Reading a nanobody interface on VapC, one substitution at a time

The target is the bacterial ribonuclease VapC, known as the toxin half of a toxin–antitoxin pair; the chain shown may be one domain of it.

Target sequence: MSEGFVADSSVGVAWAVPAQASAAADELLDRMAAGTPLVVPALWPFEVANSLLVLLRRKKLLAAERDRAIAALARLPLVVDDDGPRLALGTISELAAEHGLSVYDATYLELAVRRKLPLASRDEALRKAAQRCHVKLLL

The site is mostly helical and largely greasy: W15, A16, L29, M32, A33, A34, A72 and L73 sit in helices, with L76 and P77 in an adjoining loop. Charge is sparse but present, with acidic D26 and D30 on one side of the ledger and basic R75 on the other.

The binder is a nanobody, a single antibody domain that reaches its target through three loops, CDR1, CDR2 and CDR3. Residues are numbered sequentially along each chain as shown.

Starting nanobody: DVQLQESGGGLVQAGGSLRLSCAASGSILDFNSMGWWRQAPGKEREFVARIILLAFIKLADSVKGRFTISIDSAENTLALQMNRLKPEDTAVYYCFARSGKKYWGQGTQVTVSS

Predicted structure:
């Protein structure tokens, strides 16, 4: 029922940066507010923080807006999966090579497969790989 | 059972400002979604602004840059700061809160004269 979902950093940006907002991402926020767990690899906070920094450097995000986005994301009730580092040089690397993904993207795919959870991502390569692995896409 | 009470409505000239408050009978920090909706005469109730998980602010396109939603934990209120008001903003404004069950206030009238 409310077993949770995996989301990559693209979804975190959609939540925290108004210019990136979408109805599909907002629906997932509502599910989280209703108690649905957000399951992420330990990598996720680093990736979302980097995404915000890139937007700042490209002048698509003001410093104050970035500060607010960081503060909002820090309040998310994350369920952090800690198995990624142990799997990085094995299963995750193999999955990355098989599907033409970065190891970072493959970390999200591996997590969704291992935990039998749906995946939310705006990244087309990751979304296509998820479909090949029979992972349900929420967006 | 939670009760929500809006205040701060009234008559204001176009270009003016108004601040709405919504008081809750319990702690507002217990809600995971709170916000403001409005209904103009002859129209359906429409979304204005909300704050999700006490952190994620969403605004309707028609009010972006003019309205600000915030929580005042010391006063235990949800606030809507409305600046540069237009006659089109005339409506009854309803406070909304959710913590599983949904709660609505009785509404406060905002009238913007041209």
């Amino acid at each position: 029922m409310s077993e949770g979902f995996v989301a990559d950093s693209s979804v975190g940006v959609a939540w925290a940066v108004p210019a990136q907002a979408s109805a599909a991402a907002d629906e997932l926020l509502d599910r989280m507010a209703a108690g649905t767990p957000l399951v992420v690899p330990a990598l996720w906070p680093f990736e979302v923080a980097n995404s915000l920094l890139v937007l700042l450097r490209r002048k698509k995000l003001l410093a104050a807006e970035r500060d607010r986005a960081i503060a909002a994301l820090a309040r998310l009730p994350l369920v952090v999966d800690d198995d990624g580092p142990r799997l990085a040089l094995g299963t995750i690397s193999e999955l990355a090579a098989e599907h033409g993904l970065s190891v970072y993207d493959a970390t999200y795919l591996e997590l969704a497969v291992r935990r039998k959870l749906p995946l939310a991502s705006r990244d087309e390569a990751l979304r296509k790989a998820a479909q090949r692995c029979h992972v349900k896409l929420l967006l | 059972d939670v009760q929500l009470q809006e205040s701060g409505g009234g008559l204001v000239q176009a270009g003016g400002s108004l601040r709405l408050s919504c008081a809750a009978s319990g702690s507002i920090l217990d809600f995971n979604s709170m916000g403001w909706w409005r209904q103009a005469p002859g129209k359906e109730r429409e979304f204005v602004a909300r704050i999700i998980l006490l952190a994620f602010i969403k605004l309707a396109d028609s009010v972006k840059g003019r309205f600000t939603i915030s929580i005042d934990s010391a006063e235990n209120t949800l606030a809507l700061q409305m600046n540069r008001l237009k006659p089109e903003d005339t409506a009854v404004y309803y406070c909304f809160a959710r913590s599983g069950k949904k709660y609505w206030g009785q509404g406060t009238q905002v009238t913007v004269s041209s």

In the starting model, CDR2 does most of the work. Its R50 pairs with the target's D30 and its K58 with D26, while I52, L53, A55 and F56 cover greasy surface. From CDR1, N32 rests on A33. Everything here, structures and verdicts alike, comes from computation; nothing has been measured in a laboratory. Each variant is compared with the reference, the best design so far. A variant predicted to be better becomes the new reference; otherwise its substitutions are dropped.

1. What happens when CDR2 takes L53→F and CDR3 takes R98→H? The pair is predicted to strengthen binding by a large margin, and both substitutions carry forward. The binder's L53 touched the target's M32 and A33; F53 keeps those and adds L29, L76 and P77. H98 now meets A34, where R98 had no lasting contact. L54 also gains R75, though K58 loses a hydrogen bond to the backbone of W15. A broad aromatic ring probably suits this greasy patch, but the pair does not show how much each change contributes.

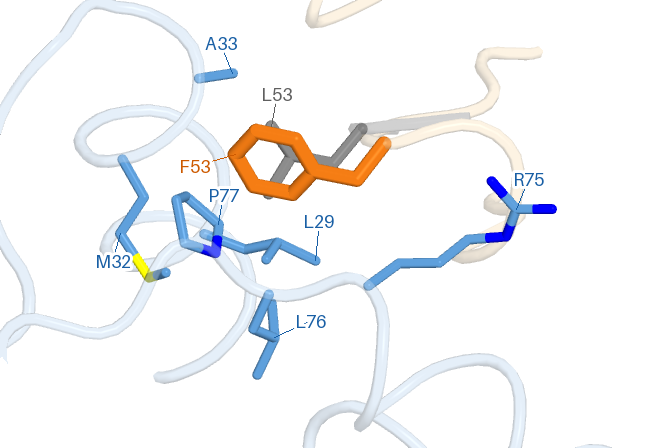
Close-up of L53→F, old side chain gray and new one orange, with the target's L29, M32, A33, R75, L76 and P77 in blue. These views use one predicted model apiece and draw its polar contacts as dashes; the text follows the consensus of the predictions, so the two can differ.

2. Could two other greasy side chains serve in CDR2, with I52→M plus F53→I? This variant is a far poorer predicted binder. In the reference, I52 lies against the target's L29 and D30, and F53 spans L29, M32, A33, L76 and P77. The model places neither replacement reliably, so no new contacts can be read. Isoleucine lacks the flat ring of phenylalanine, which may matter, but the two effects cannot be separated.

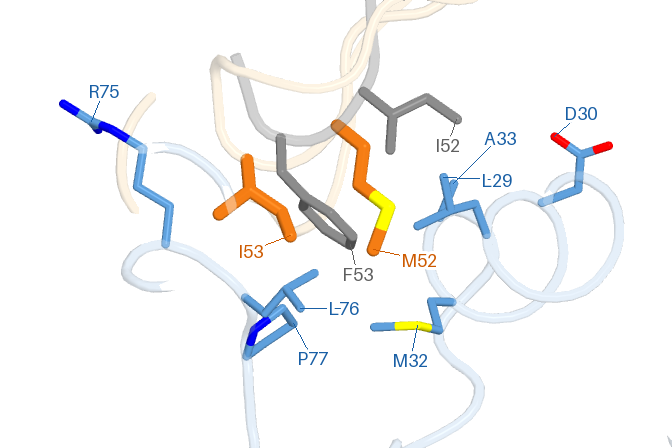
Close-up of F53→I and I52→M, with the target's L29, D30, M32, A33, R75, L76 and P77.

3. How does CDR2 fare when both of its phenylalanines change, F53→N plus F56→I? Predicted binding weakens greatly. F53 covers the target's L29, M32, A33, L76 and P77, while F56 covers W15, A16, L29, A72, L73 and L76. Neither new side chain has a dependable position in the model. Polar asparagine is likely a poor match for the greasy surface under position 53, though F56→I may share the blame.

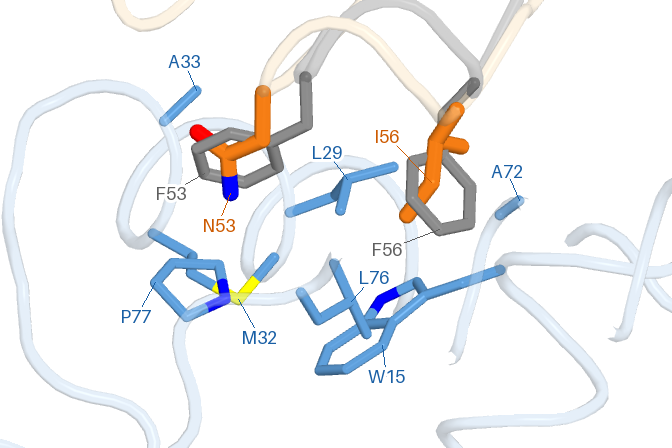
Close-up of F56→I and F53→N, with the target's W15, L29, M32, A33, A72, L76 and P77.

4. Does a longer side chain in CDR2 help, with A55→Q alongside H98→T in CDR3? The variant is a plainly poorer predicted binder. Q55 actually touches more of the target, reaching A71 and R75 as well as the A72 that A55 already meets. T98, however, has no steady partner, whereas H98 rests on A34. The lost CDR3 contact may contribute, and so may the cost of placing a polar chain against alanines; the pair leaves this open.

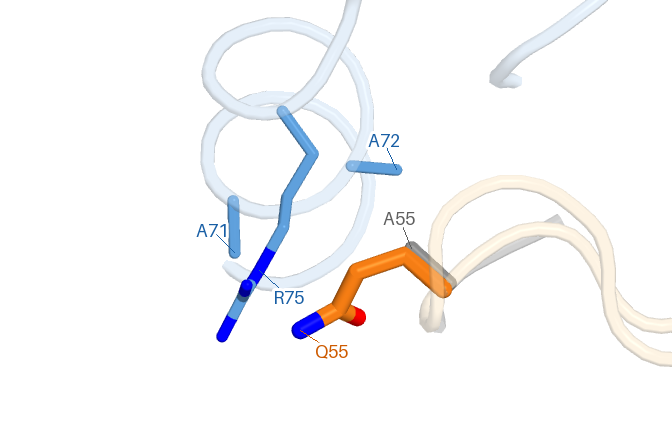
Close-up of A55→Q, with the target's A71, A72 and R75.

5. What if CDR2 gives up an aromatic ring and a positive charge together, through F53→S plus K58→L? Binding is predicted to be much weaker. The reference uses F53 against the target's L29, M32, A33, L76 and P77, and K58 in a salt bridge with D26. The model gives no trustworthy placement for either replacement. Serine is small and polar, and leucine cannot pair with an acid, so both changes plausibly hurt.

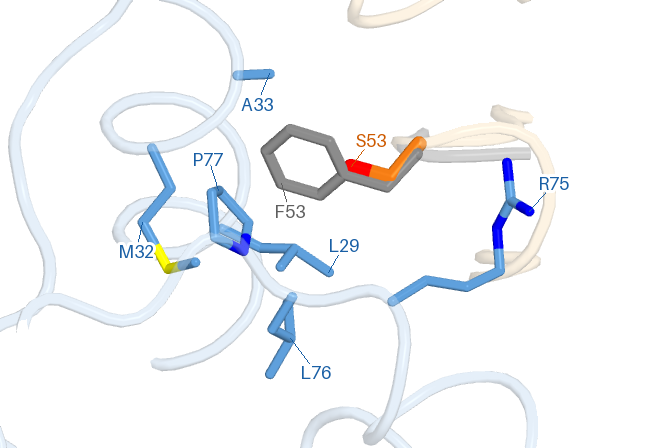
Close-up of F53→S, with the target's L29, M32, A33, R75, L76 and P77.

6. Can CDR2 manage with R50→P plus F56→T? It seems not: this is a far poorer predicted binder. R50 forms a salt bridge with the target's D30, and F56 lies over W15, A16, L29, A72, L73 and L76. Neither P50 nor T56 settles into a reliable position. Proline has no charge to offer D30, and threonine is much smaller than phenylalanine; either loss could account for the result.

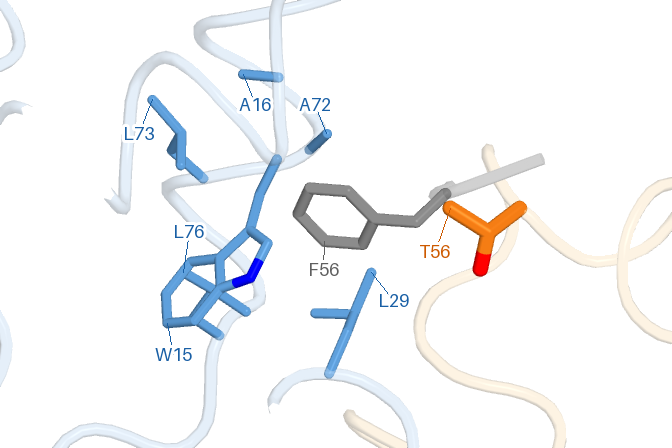
Close-up of F56→T, with the target's W15, A16, L29, A72, L73 and L76.

7. Would a ring in CDR1 make up for a lost charge in CDR2, as in N32→F plus R50→N? The variant drops far below the reference in predicted binding. The side chain of N32 hydrogen-bonds to the backbone of the target's A33 and also rests on that residue; F32 keeps only the second contact. N50 has little more than a glancing touch on D30, where R50 made a salt bridge. Losing polar and charged partners is the likely problem, in unknown proportions.

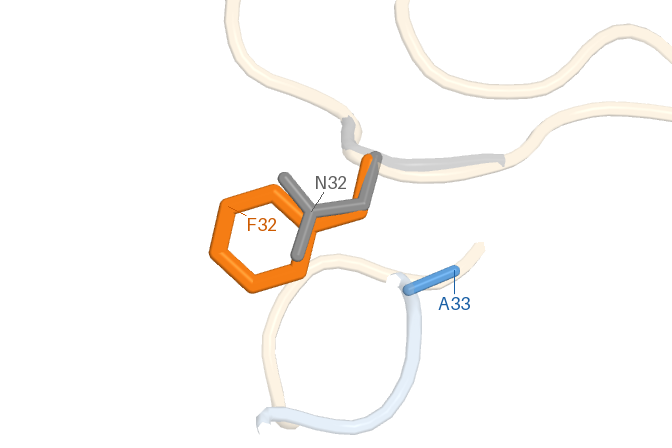
Close-up of N32→F, with the target's A33.

8. What does a negative charge do in the middle of CDR2, with F53→E alone? It is predicted to weaken binding severely. F53 spreads over the target's L29, M32, A33, L76 and P77, while E53 has no dependable placement. Here a single substitution carries the whole effect. A charged carboxylate is probably costly to press against so greasy a patch, and the presence of basic R75 nearby does not rescue it.

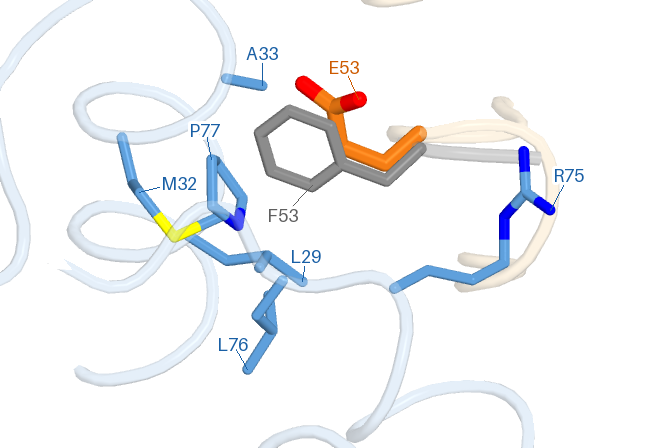
Close-up of F53→E, with the target's L29, M32, A33, R75, L76 and P77.

9. How do neighboring CDR2 residues respond to L54→M plus A55→P? The result is a much poorer predicted binder. L54 rests on the target's R75 and A55 on A72, both modest contacts, and the model cannot place either replacement with confidence. Proline restricts the backbone, which may disturb the loop, but this pair cannot separate that from the effect of methionine.

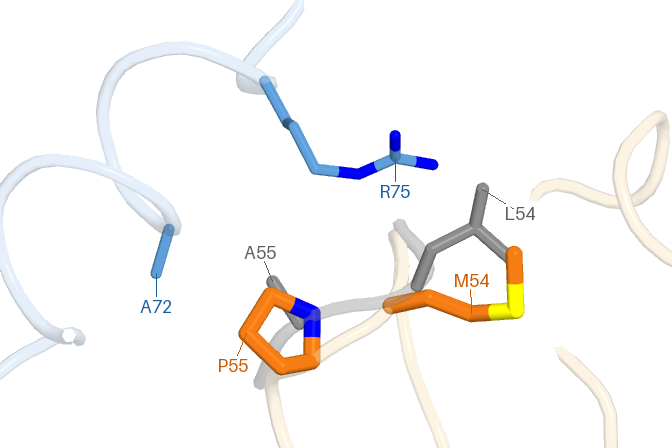
Close-up of L54→M and A55→P, with the target's A72 and R75.

10. Is a greasy residue in CDR1 a fair trade, with N32→L alone? The predicted loss is large. L32 still touches the target's A33, but the hydrogen bond from the N32 side chain to that residue's backbone is gone, and H98 in CDR3 also loses its contact with A34. Since leucine cannot make the hydrogen bond, the missing polar partner is a reasonable explanation.

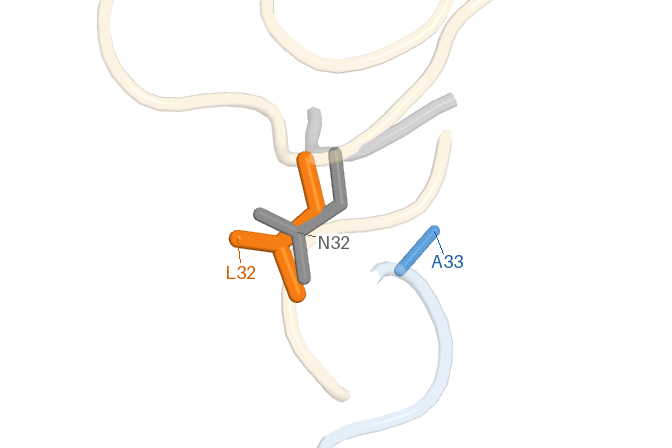
Close-up of N32→L, with the target's A33.

11. What if CDR2 takes F53→L while its positive charge changes form, K58→R? The variant is predicted to bind far less well. L53 meets only the target's A33, where F53 also covers L29, M32, L76 and P77. R58 keeps the salt bridge with D26 and adds a hydrogen bond to the backbone of W15. A55 gains R75, while F56 loses A16. The smaller surface covered at position 53 is the likelier weakness, since the charge at 58 is preserved.

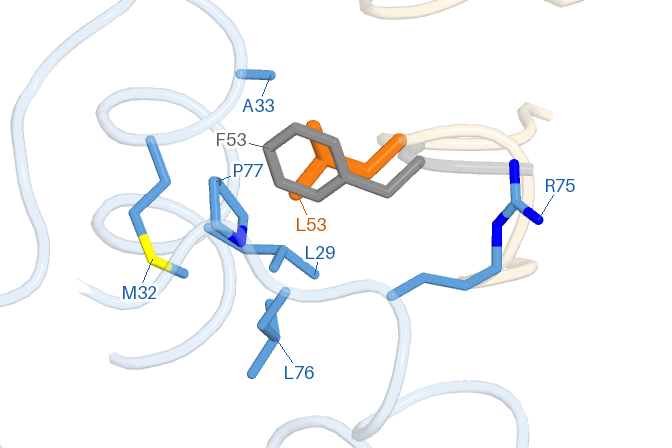
Close-up of F53→L, with the target's L29, M32, A33, R75, L76 and P77.

12. Can a long, positively charged chain work in CDR2, with F53→K plus S33→V in CDR1? Predicted binding falls sharply. K53 only grazes the target's R75 and P77, giving up the broad cover of L29, M32, A33, L76 and P77 that F53 provides. Position 33 grazes A33 before and after. Lysine's charge is a poor match for greasy surface and for basic R75, so it is the likelier culprit, though S33→V is not tested separately.

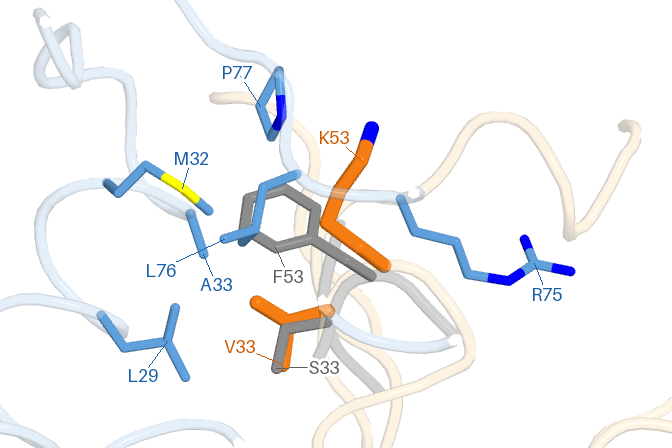
Close-up of F53→K and S33→V, with the target's L29, M32, A33, R75, L76 and P77.

13. Does trimming L54→A in CDR2, with K101→R in CDR3, matter? Hardly: the variant is predicted to bind about as well as the reference, which stays in place. A54 still rests on the target's R75, as L54 did, and position 101 has no steady partner either way. The preserved contact fits the flat result, although two small opposing effects could also cancel.

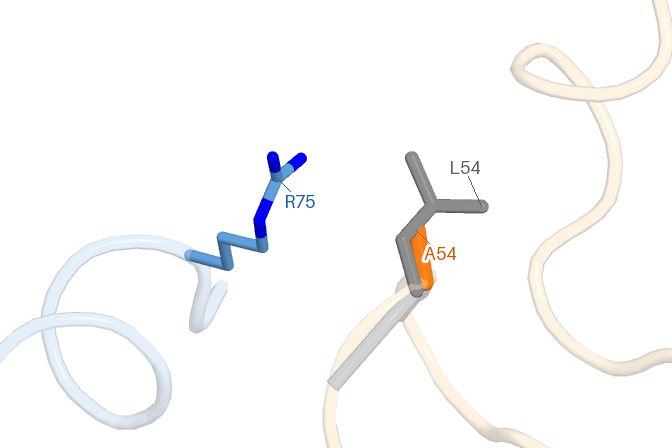
Close-up of L54→A, with the target's R75.

14. How much does CDR2 depend on the exact shape of its greasy residues, tested by I52→V plus F56→I? The variant is a poorer predicted binder, though not drastically so. V52 keeps the target's L29 but loses D30; I56 keeps W15, L29 and L76 but loses A16, A72 and L73. A55 gains R75, and K58 gains a hydrogen bond to the backbone of W15. Those gains evidently do not compensate, perhaps because the smaller side chains cover less surface.

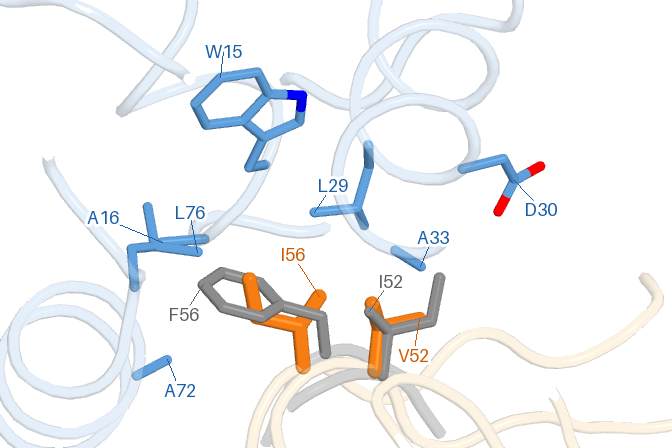
Close-up of F56→I and I52→V, with the target's W15, A16, L29, D30, A33, A72 and L76.

15. And if F56→I comes with L54→M instead, both in CDR2? This combination is predicted to weaken binding greatly. M54 still touches the target's R75, but I56 retains only L29 out of the wide set that F56 covers: W15, A16, L29, A72, L73 and L76. The lost cover at position 56 is the visible difference and the likely reason, though M54 cannot be cleared.

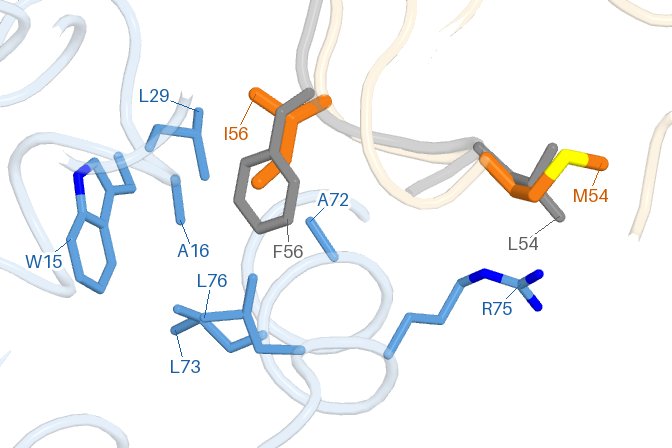
Close-up of F56→I and L54→M, with the target's W15, A16, L29, A72, L73, R75 and L76.

16. Can a residue facing away from the interface make a difference, as with M34→I in CDR1? The variant is a better predicted binder, by a clear margin, and I34 joins the reference. Neither M34 nor I34 has a steady contact with the target, so the contacts do not explain the gain. An indirect effect within the nanobody is possible, but nothing here demonstrates it.

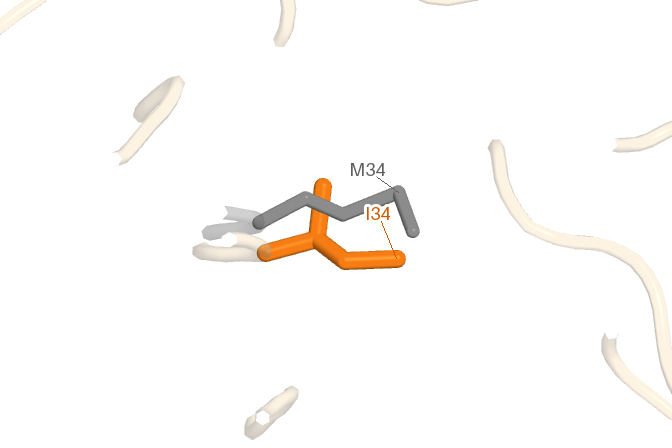
Close-up of M34→I, where no target residue is close enough to be drawn.

17. With I34 in place, what does F53→L do by itself in CDR2? It makes a far poorer predicted binder. L53 keeps the target's A33 but loses L29, M32, L76 and P77, and H98 in CDR3 loses its contact with A33. This isolates position 53: leucine is greasy too, so the larger aromatic surface of phenylalanine is probably what counts.

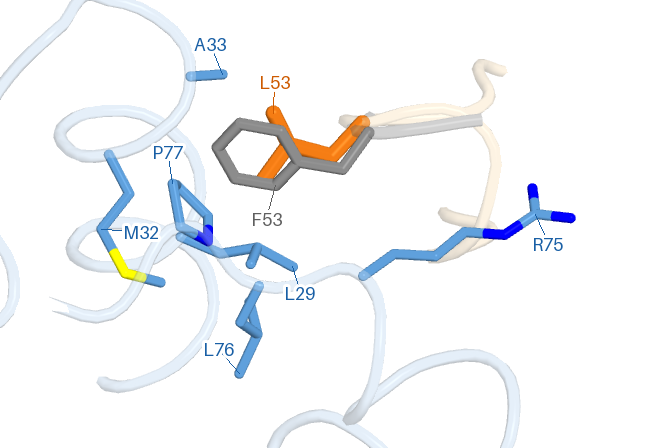
Close-up of F53→L, with the target's L29, M32, A33, R75, L76 and P77.

18. Can CDR2 do without even a methyl group, with A55→G alone? Predicted binding weakens plainly, and A55 stays. G55 only skims the target's A72, where A55 makes a proper contact. I52 gains D30 and A33, but K58 loses its salt bridge with D26. The lost charge pairing may explain much of the drop; why it breaks is not clear from the contacts.

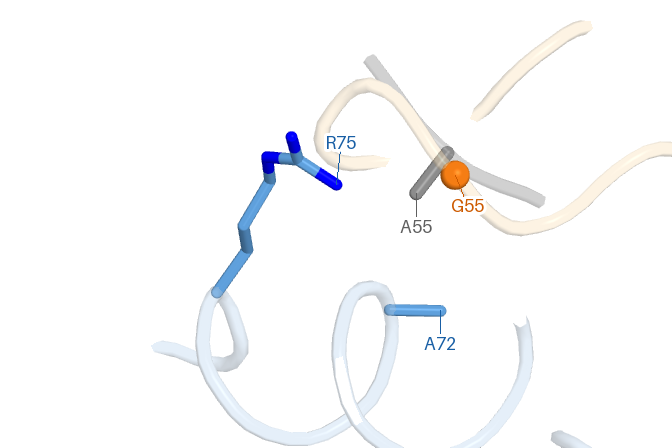
Close-up of A55→G, with the target's A72 and R75.

The best design overall is therefore the starting nanobody with M34→I, L53→F and R98→H, predicted to bind far better than the start.

Final nanobody: DVQLQESGGGLVQAGGSLRLSCAASGSILDFNSIGWWRQAPGKEREFVARIIFLAFIKLADSVKGRFTISIDSAENTLALQMNRLKPEDTAVYYCFAHSGKKYWGQGTQVTVSS

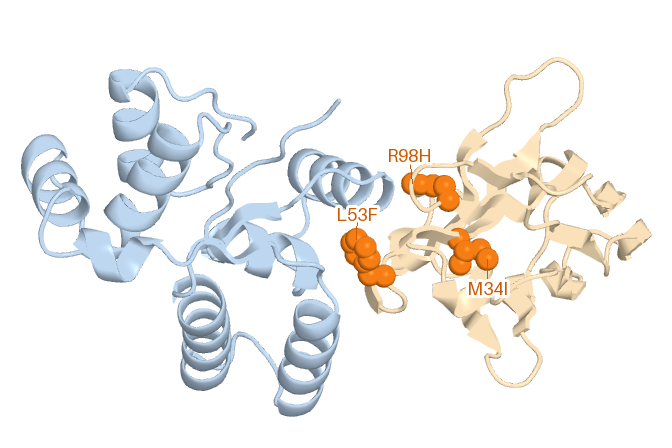
The whole final complex, target pale blue and binder pale orange, with the side chains that differ from the start as orange spheres.

What, then, does this target want from a binder? The predictions favor a large aromatic at position 53, over L29, M32, A33, L76 and P77. Leucine and glutamate each fail there on their own, and isoleucine, asparagine, serine and lysine fail in company. Phenylalanine also looks best at 56, against W15, L29 and their neighbors, although isoleucine and threonine were only ever tried there alongside other changes.

Around that greasy core, polar and charged partners appear to matter. Asparagine at 32 suits the backbone of A33, and leucine alone is a poor substitute. Positive charge at 50 and 58 suits D30 and D26, but neither position was tested alone, and whether arginine could replace lysine at 58 remains open.

Position 55 favors small alanine: glycine alone is worse, and glutamine and proline do poorly in pairs. Isoleucine at 52 is a sensible choice, less firmly supported. Position 54 may be more forgiving, since alanine holds its contact with R75 at no evident cost, while methionine appears only in losing pairs. Histidine at 98 adds a CDR3 contact, but its own share of the gain is unknown. Isoleucine at 34 helps for reasons the contacts do not reveal.

The main things to avoid are charged, polar or undersized side chains at 53, and trading away the polar partners at the rim for more grease.